# Fitting a minibinder to an anti-sigma factor antagonist

A phenylalanine sits among leucines and isoleucines on the helical face of our target, an anti-sigma factor antagonist from an uncultured Sulfurovum species. Against that face lies a 94-residue minibinder.

Target, possibly one domain of the protein: MTKITQVENSKQIIVDIKRKKLDVSNMKALKDDILKVIGEENHHLIINLKEVEFIDSSGLSVLISVFKHLKTLEGSLELSALNEQPIELLEITQLDKIFTITEASN

Starting binder: SEDEEELKKFLEFLERAVEVQLFVIETLGSNEERAKKMLKYLEKMFEKEGKKLPEKYRKKITDAFKRFIKKVKKNFNPDKLLEFAEEFIKEIKN

The predicted pose of the binder on its target:
């Protein structure tokens, strides 16, 4: 479901989502995995959405929960490599004005 | 039953969609433009997921959703939007 990469000797973690859809079927497991990785030391998270082709309201709920948790730790959340449907969903929900979104560097 | 499980799935999606919009309003504030985008999103999600509702629930829930939309269009105050959303969710769970 996820692949976790810790950036060497930093508090930055990259989480690769290995699913084509984020929805009710995997939201609880995904949320639990991400929150566990954050813990008390990992306050800067990059979620790589390259493989995610579809997100619904349940998937957004996970992203919001992670965002709020990181904010209480004065950390950061970055979403990267978004496909077309996730971008459109963030725009119509207006979450694009709240989340930090980056393009793939390549 | 199969019908009751499909209703529960629909209610969960709708509840999450409303929660997303409440988070946006709490974070960015409310105005007419933002409320219109919120309504567009909720209507899109309702149309998509409402097709999965068993027919016996569809009229009641559609009518409740229309009443919720009407209330939101009349009042864009964040506290009232939260109140309207809670009323809507309670109405469709009964």
């Amino acid at each position: 479901m996820t692949k976790i990469t810790q950036v060497e000797n930093s508090k930055q973690i990259i989480v690769d989502i290995k699913r084509k859809k984020l929805d009710v079927s995997n939201m609880k497991a995904l949320k639990d995995d991400i929150l566990k990785v954050i813990g008390e030391e990992n306050h800067h998270l990059i979620i790589n959405l390259k493989e995610v082709e579809f997100i619904d309201s349940s998937g957004l709920s996970v992203l919001i929960s992670v965002f709020k948790h990181l904010k209480t730790l004065e950390g950061s959340l970055e979403l990267s490599a978004l496909n077309e449907q996730p971008i459109e969903l963030l725009e119509i929900t207006q979450l694009d004005k709240i989340f930090t979104i980056t393009e793939a560097s390549n | 039953s199969e019908d009751e499980e499909e209703l529960k799935k629909f209610l969960e999606f709708l509840e999450r969609a409303v929660e997303v919009q409440l988070f946006v309003i709490e974070t960015l504030g409310s105005n007419e433009e933002r409320a219109k985008k919120m309504l567009k999103y909720l209507e899109k999600m309702f149309e998509k997921e409402g097709k999965k509702l068993p027919e016996k629930y569809r009229k009641k829930i559609t009518d409740a959703f229309k009443r919720f939309i009407k209330k939101v269009k009349k009042n864009f105050n964040p506290d009232k939007l939260l109140e309207f959303a809670e009323e809507f969710i309670k109405e469709i769970k009964n």

All structures and binding outcomes here are computed predictions, not measurements. Each round makes substitutions in the binder and compares the result with the baseline, the best design so far.

## Round 1

Problem: We try E5K, R16D, Q21L and Y41F. E5 has no steady contact, R16 lies against target S57 and S58, Q21 hydrogen-bonds to target T93's backbone, and Y41 touches target I92 and T93. What follows?

Solution: The design ranks level with the baseline. D16 hydrogen-bonds to target S58 and F41 adds target L89, but L21 loses its bond. Gains and losses may cancel.

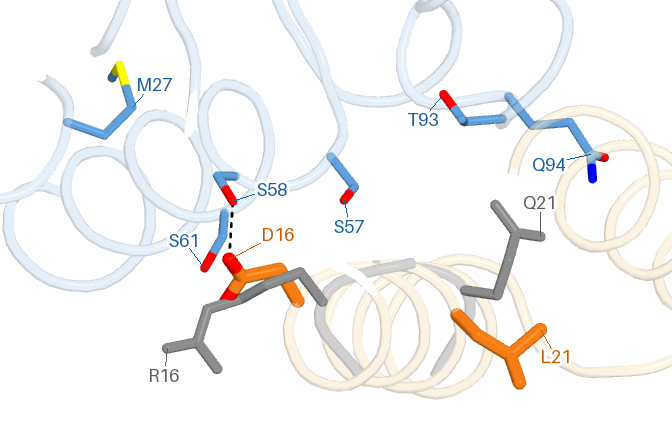
R16D and Q21L near target S57, S58 and T93, with old side chains gray, new ones orange and target residues blue. Here and below, any dashes link polar atoms that lie close in one sampled model; the text counts only contacts that most of the models share.

## Round 2

Problem: L28, on the binder's first helix, rests against target K97 and I98. How does L28F fare?

Solution: It scores below the baseline. F28 keeps both partners, so contacts do not explain the drop; the rigid ring may simply fit less comfortably.

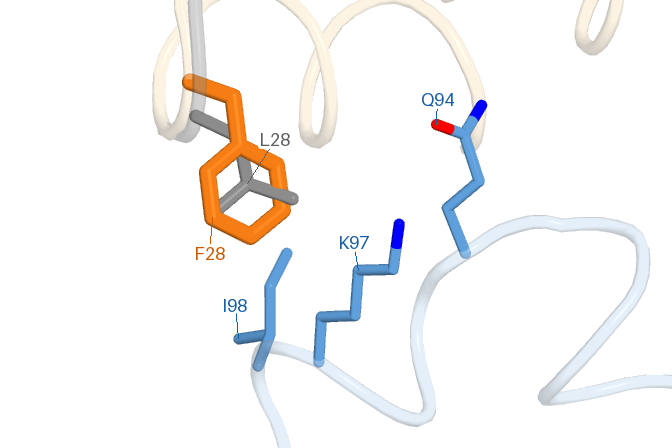
L28F beside target K97 and I98.

## Round 3

Problem: E12 grazes target V24, binder V20 nestles among target L60, I64, T93 and L95, and Y41 meets target I92 and T93. What do E12D, V20R and Y41N do?

Solution: They are predicted to impair binding greatly. R20 keeps only target L60 and I64, while N41 bonds to target I92's backbone but loses T93. A charge in a greasy patch is a plausible culprit, though it is not tested alone.

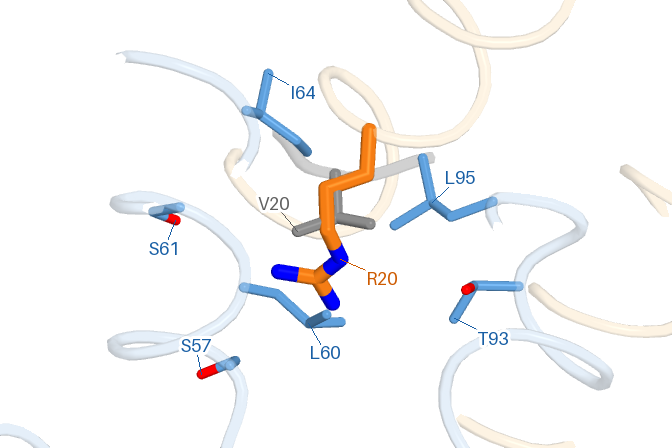
V20R among target L60, I64, T93 and L95.

## Round 4

Problem: Consider R16T, R34G, Y41M and K48M. R16 and Y41 sit as before, R34 hydrogen-bonds to target Q94, and K48 has no steady partner. Where does this design land?

Solution: Far below the baseline. G34 loses target Q94, T16 keeps only target S57, and M41 only target I92. The interface thins in three places, and glycine may also loosen the second helix.

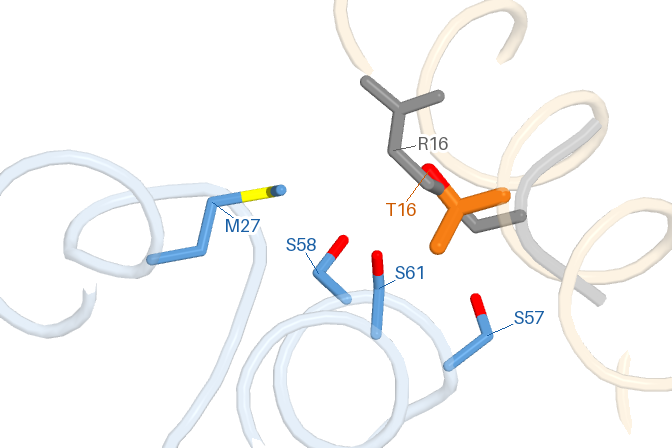
R16T near target S57 and S58.

## Round 5

Problem: R16 lies along target S57 and S58. Does R16K alone matter?

Solution: The ranking hardly moves. K16 keeps both serines and adds target M27 and S61, suggesting that either long, flexible side chain serves here.

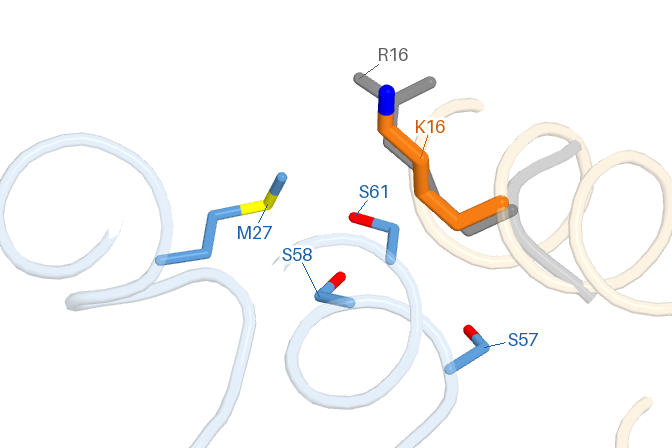
R16K with target M27, S57, S58 and S61.

## Round 6

Problem: Next come R16N, F23Y and V24S. Besides R16's serine contacts, F23 touches target I64, F67, K68, L95 and I98, and binder V24 touches the last two. What happens?

Solution: The design underperforms in silico. N16 hydrogen-bonds to target S58 and S24 to target T93's backbone, but binder positions 20, 23 and 24 all lose target L95. The new bonds apparently cannot repay the lost hydrophobic packing.

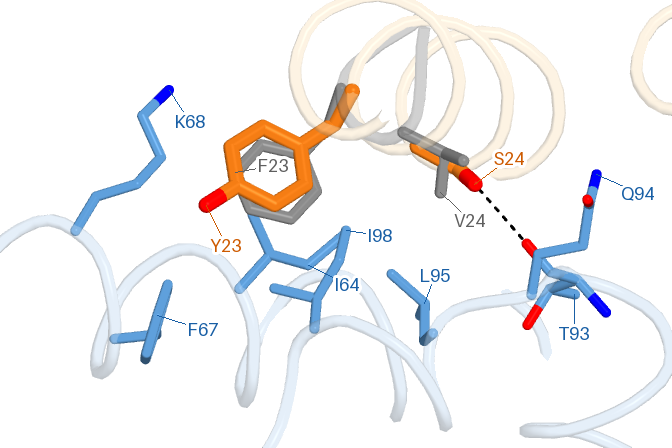
F23Y and V24S near target F67, T93, L95 and I98.

## Round 7

Problem: F13, on the first helix, makes a backbone hydrogen bond with target S57. What does F13Y change?

Solution: It scores on a par with the baseline. Y13 keeps the bond and packs against target D56 and S57, to no evident benefit.

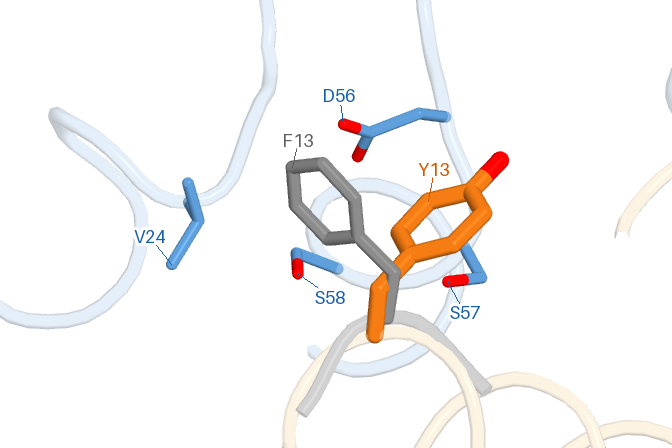
F13Y beside target D56 and S57.

## Round 8

Problem: F13V removes the ring from that same neighbor of target S57. What is the effect?

Solution: It is predicted to improve binding and becomes the baseline. The backbone bond goes, but V13 and E12 pack against target V24, and R16 reaches target S61. A smaller side chain may let this end of the helix settle closer.

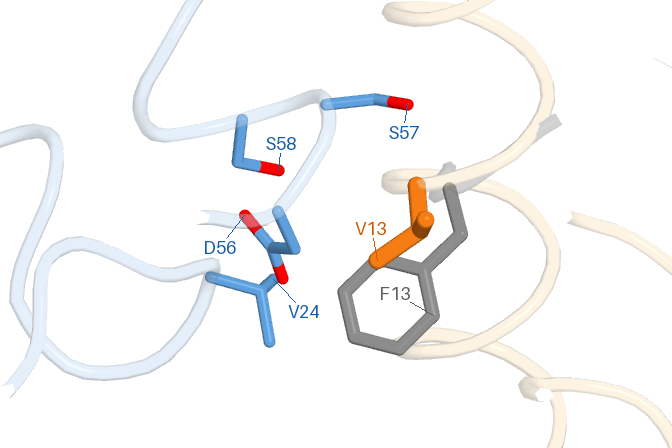
F13V near target V24 and S57.

## Round 9

Problem: Now E19 has no steady partner, Q21 brushes target T93 and Q94, and binder V24 touches target L95. How do E19L, Q21R and V24T compare?

Solution: They rank far worse. R21 and T24 both bond to target T93's backbone, and R21 also to target Q94. However, R34 loses a bond to that glutamine and V13 leaves target V24, so the new contacts may displace existing ones.

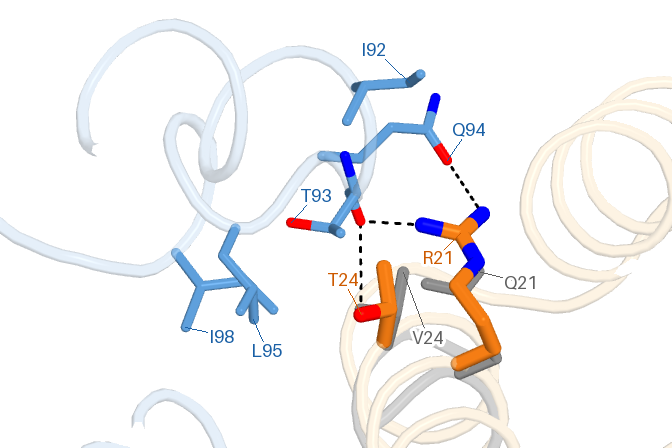
V24T and Q21R near target T93, Q94 and L95.

## Round 10

Problem: We combine A17H, F23Y and K37M. A17 skims target S57, F23 occupies its hydrophobic patch, and K37 touches target Q94 near the like-charged target K97. Better or worse?

Solution: The design scores below the baseline. M37 removes the like-charge pairing, but Y23 loses target F67, and E12 and V13 leave target V24. Both designs with Y23 fall behind, hinting that its hydroxyl is unwelcome, though neither isolates it.

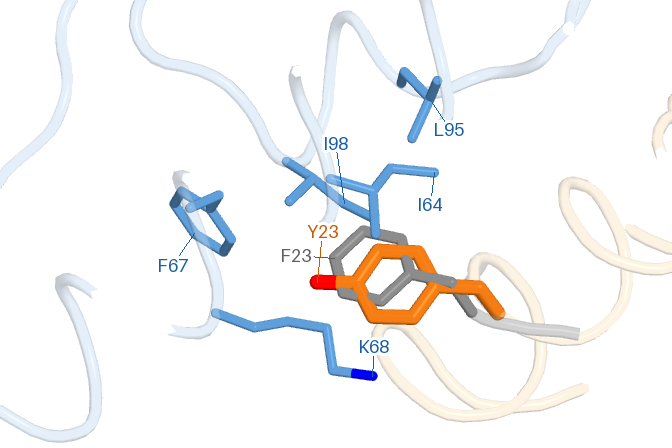
F23Y among target I64, F67, K68, L95 and I98.

## Round 11

Problem: K9 grazes target V24, Y41 hydrogen-bonds to target S57 and touches I92 and T93 there, K48 meets target F54, and T62 has no partner. What about K9D, Y41F, K48N and T62E?

Solution: The set outperforms the baseline in silico and is carried forward. D9 packs on target V24, F41 keeps target I92 and T93 without the bond, and N48 loses contact. Phenylalanine plausibly suits those mostly nonpolar surfaces, but no single substitution can claim the gain.

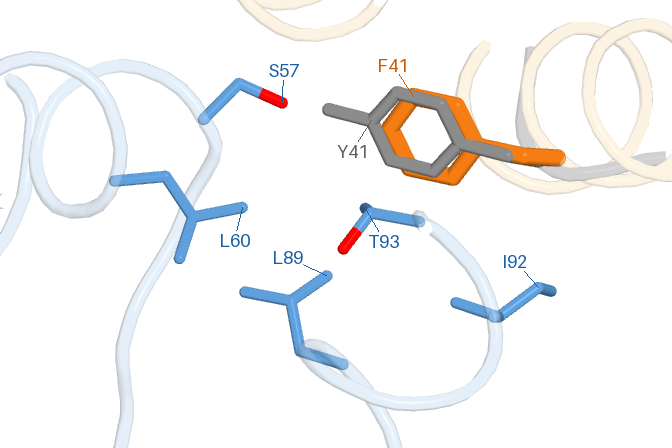
Y41F near target S57, I92 and T93.

## Round 12

Problem: Take E12L, V20I, R34I and K37R. E12 touches target V24 and M27, V20 sits among target L60, I64 and L95, and R34 and K37 meet target Q94. What results?

Solution: A large drop in predicted binding. I20 adds target S57, and I34 and R37 stay on target Q94, but D9 and V13 leave target V24, which L12 only grazes. Extra bulk at position 20 may shift the helix.

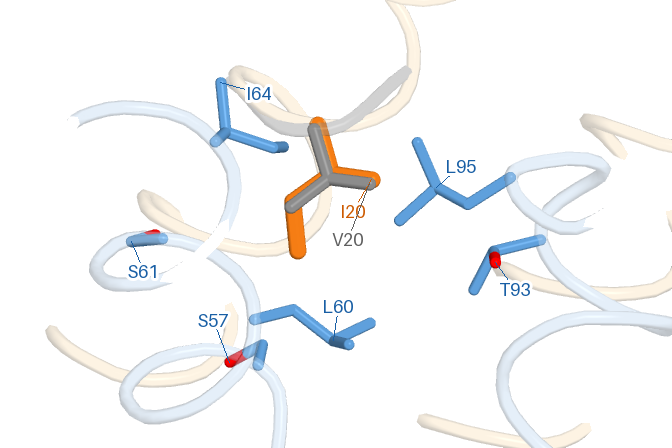
V20I among target S57, L60, I64 and L95.

## Round 13

Problem: E12 touches target V24 and M27, while L14 and the fourth helix's A85 make no steady target contact. How do E12I, L14M and A85L rank?

Solution: They rank better, giving a new baseline. I12 packs against target V24, V13 forms a backbone bond with target S57, and R16 reaches target M27. Isoleucine may suit its valine neighbor, or M14 and L85, still away from the target, may help through the fold.

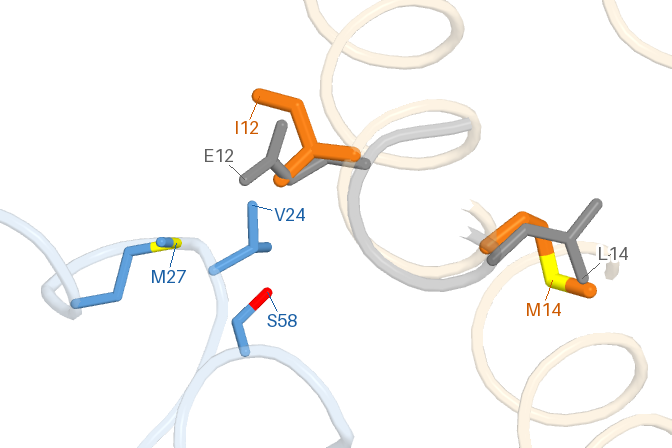
E12I and L14M near target V24 and M27.

## Round 14

Problem: R16 now spans target M27, S57, S58 and S61. What does R16K do in this setting?

Solution: Predicted binding is essentially unchanged. K16 keeps all four partners, so arginine's particular head group seems dispensable.

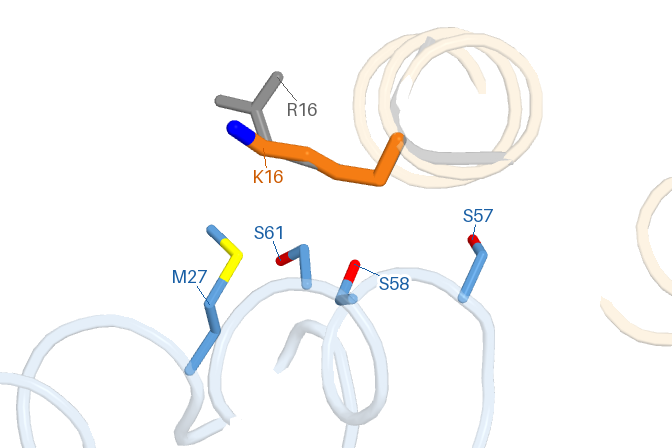
R16K with target M27, S57, S58 and S61.

## Round 15

Problem: V13 touches target V24 and S57, V20 meets target L60, I64 and T93, and R34 and K37 lean on target Q94. What comes of V13I, V20F, R34T and K37P?

Solution: The design underperforms badly in silico. F20 trades target T93 for S57, and binder positions 9, 12 and 13 all lose target V24. The ring may crowd the interface, and proline may distort the second helix.

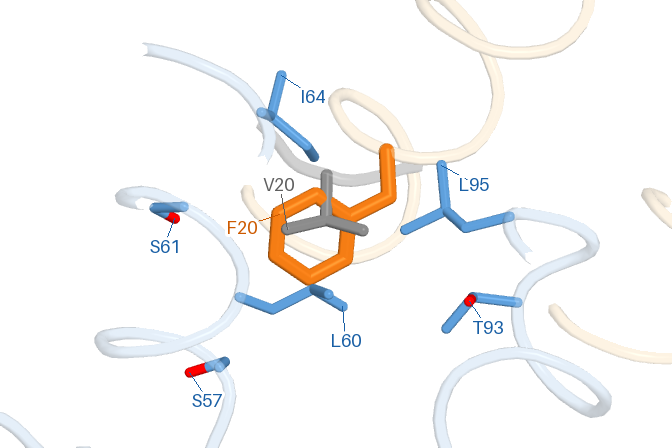
V20F among target S57, L60, I64 and T93.

## Round 16

Problem: K37, on the second helix, packs against target Q94. How does K37L alone score?

Solution: Far below the baseline. L37 still touches target Q94, yet D9, I12 and V13 all lose target V24. This suggests a shift of the whole binder, although the local contacts do not show why.

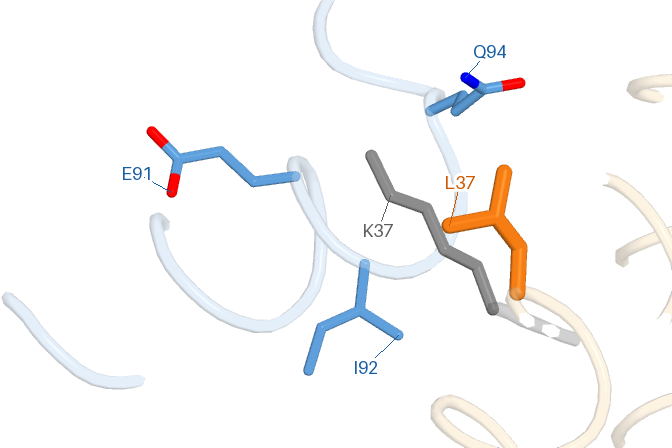
K37L beside target I92 and Q94.

## Round 17

Problem: We try I12M, V24Y, K37D and K40Y. In order, the old residues touch target V24, L95, Q94 and, faintly, I92. What is the verdict?

Solution: The design ranks much worse. Y24 and D37 both hydrogen-bond to target Q94, but Y24 leaves target L95, and the hold on target V24 nearly vanishes. Again, added polar contacts seem a poor exchange for packing.

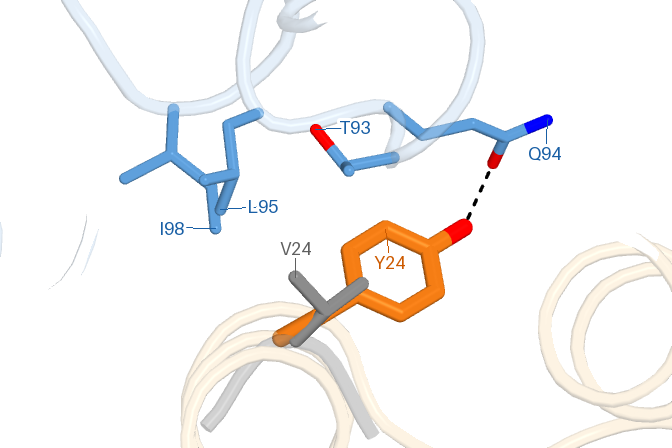
V24Y near target Q94 and L95.

## Round 18

Problem: Binder V24 rests on target L95. What does V24T do by itself?

Solution: It scores about even with the baseline. T24 swaps that contact for a bond to target T93's backbone, apparently a fair trade at similar size. Round 9's drop therefore probably involves its other substitutions.

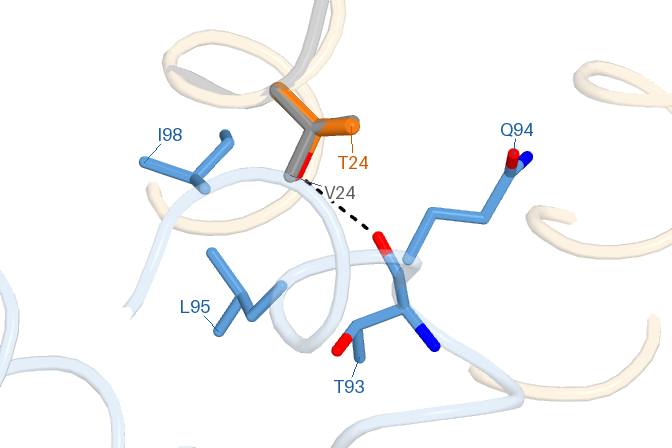
V24T near target T93 and L95.

## Round 19

Problem: F23 contacts target I64, F67, K68, L95 and I98. How does F23I, also hydrophobic, compare?

Solution: It is predicted to impair binding. I23 keeps only target I64 and K68, suggesting that the patch needs the ring's reach as well as its greasiness.

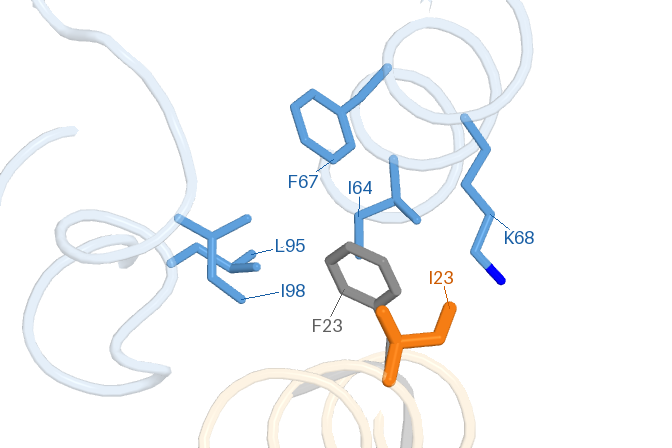
F23I among target I64, F67, K68, L95 and I98.

## What the target wants

The best design is that of round 13, carrying K9D, E12I, F13V, L14M, Y41F, K48N, T62E and A85L. It ranks far better than the start, and its modelled interface is confident.

Final binder: SEDEEELKDFLIVMERAVEVQLFVIETLGSNEERAKKMLKFLEKMFENEGKKLPEKYRKKIEDAFKRFIKKVKKNFNPDKLLEFLEEFIKEIKN

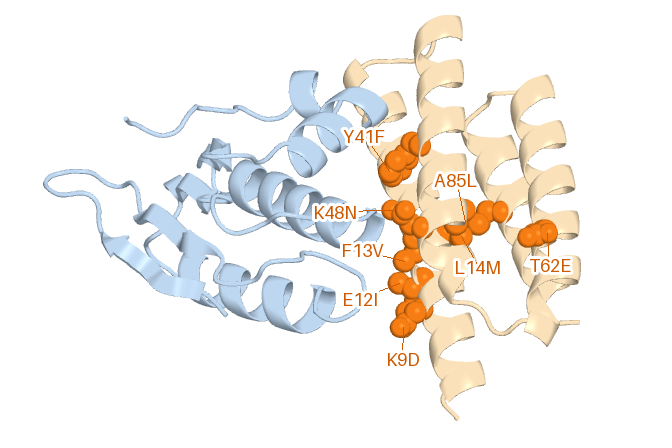
The final complex, with the target pale blue, the binder pale orange and side chains that differ from the start as orange spheres.

The predictions favor a hydrophobic center on the binder's first helix: phenylalanine at 23 against target F67 and its neighbors, valine at 20 against target L60 and I64, and leucine at 28 by target I98. Valine or threonine serves at 24, and arginine or lysine at 16 beside the target's serines.

At that helix's near end, they favor valine over an aromatic at 13, which joins D9 and I12 on target V24. On the second helix, the best design keeps R34 and K37 against target Q94 and lays F41 across target L89, I92 and T93.

They disfavor isoleucine at 23, phenylalanine at 28 and leucine at 37, each tested alone. Less certainly, they advise against bulk or charge at 20, tyrosine at 23, and hydrogen bonds gained at the expense of packing on target V24.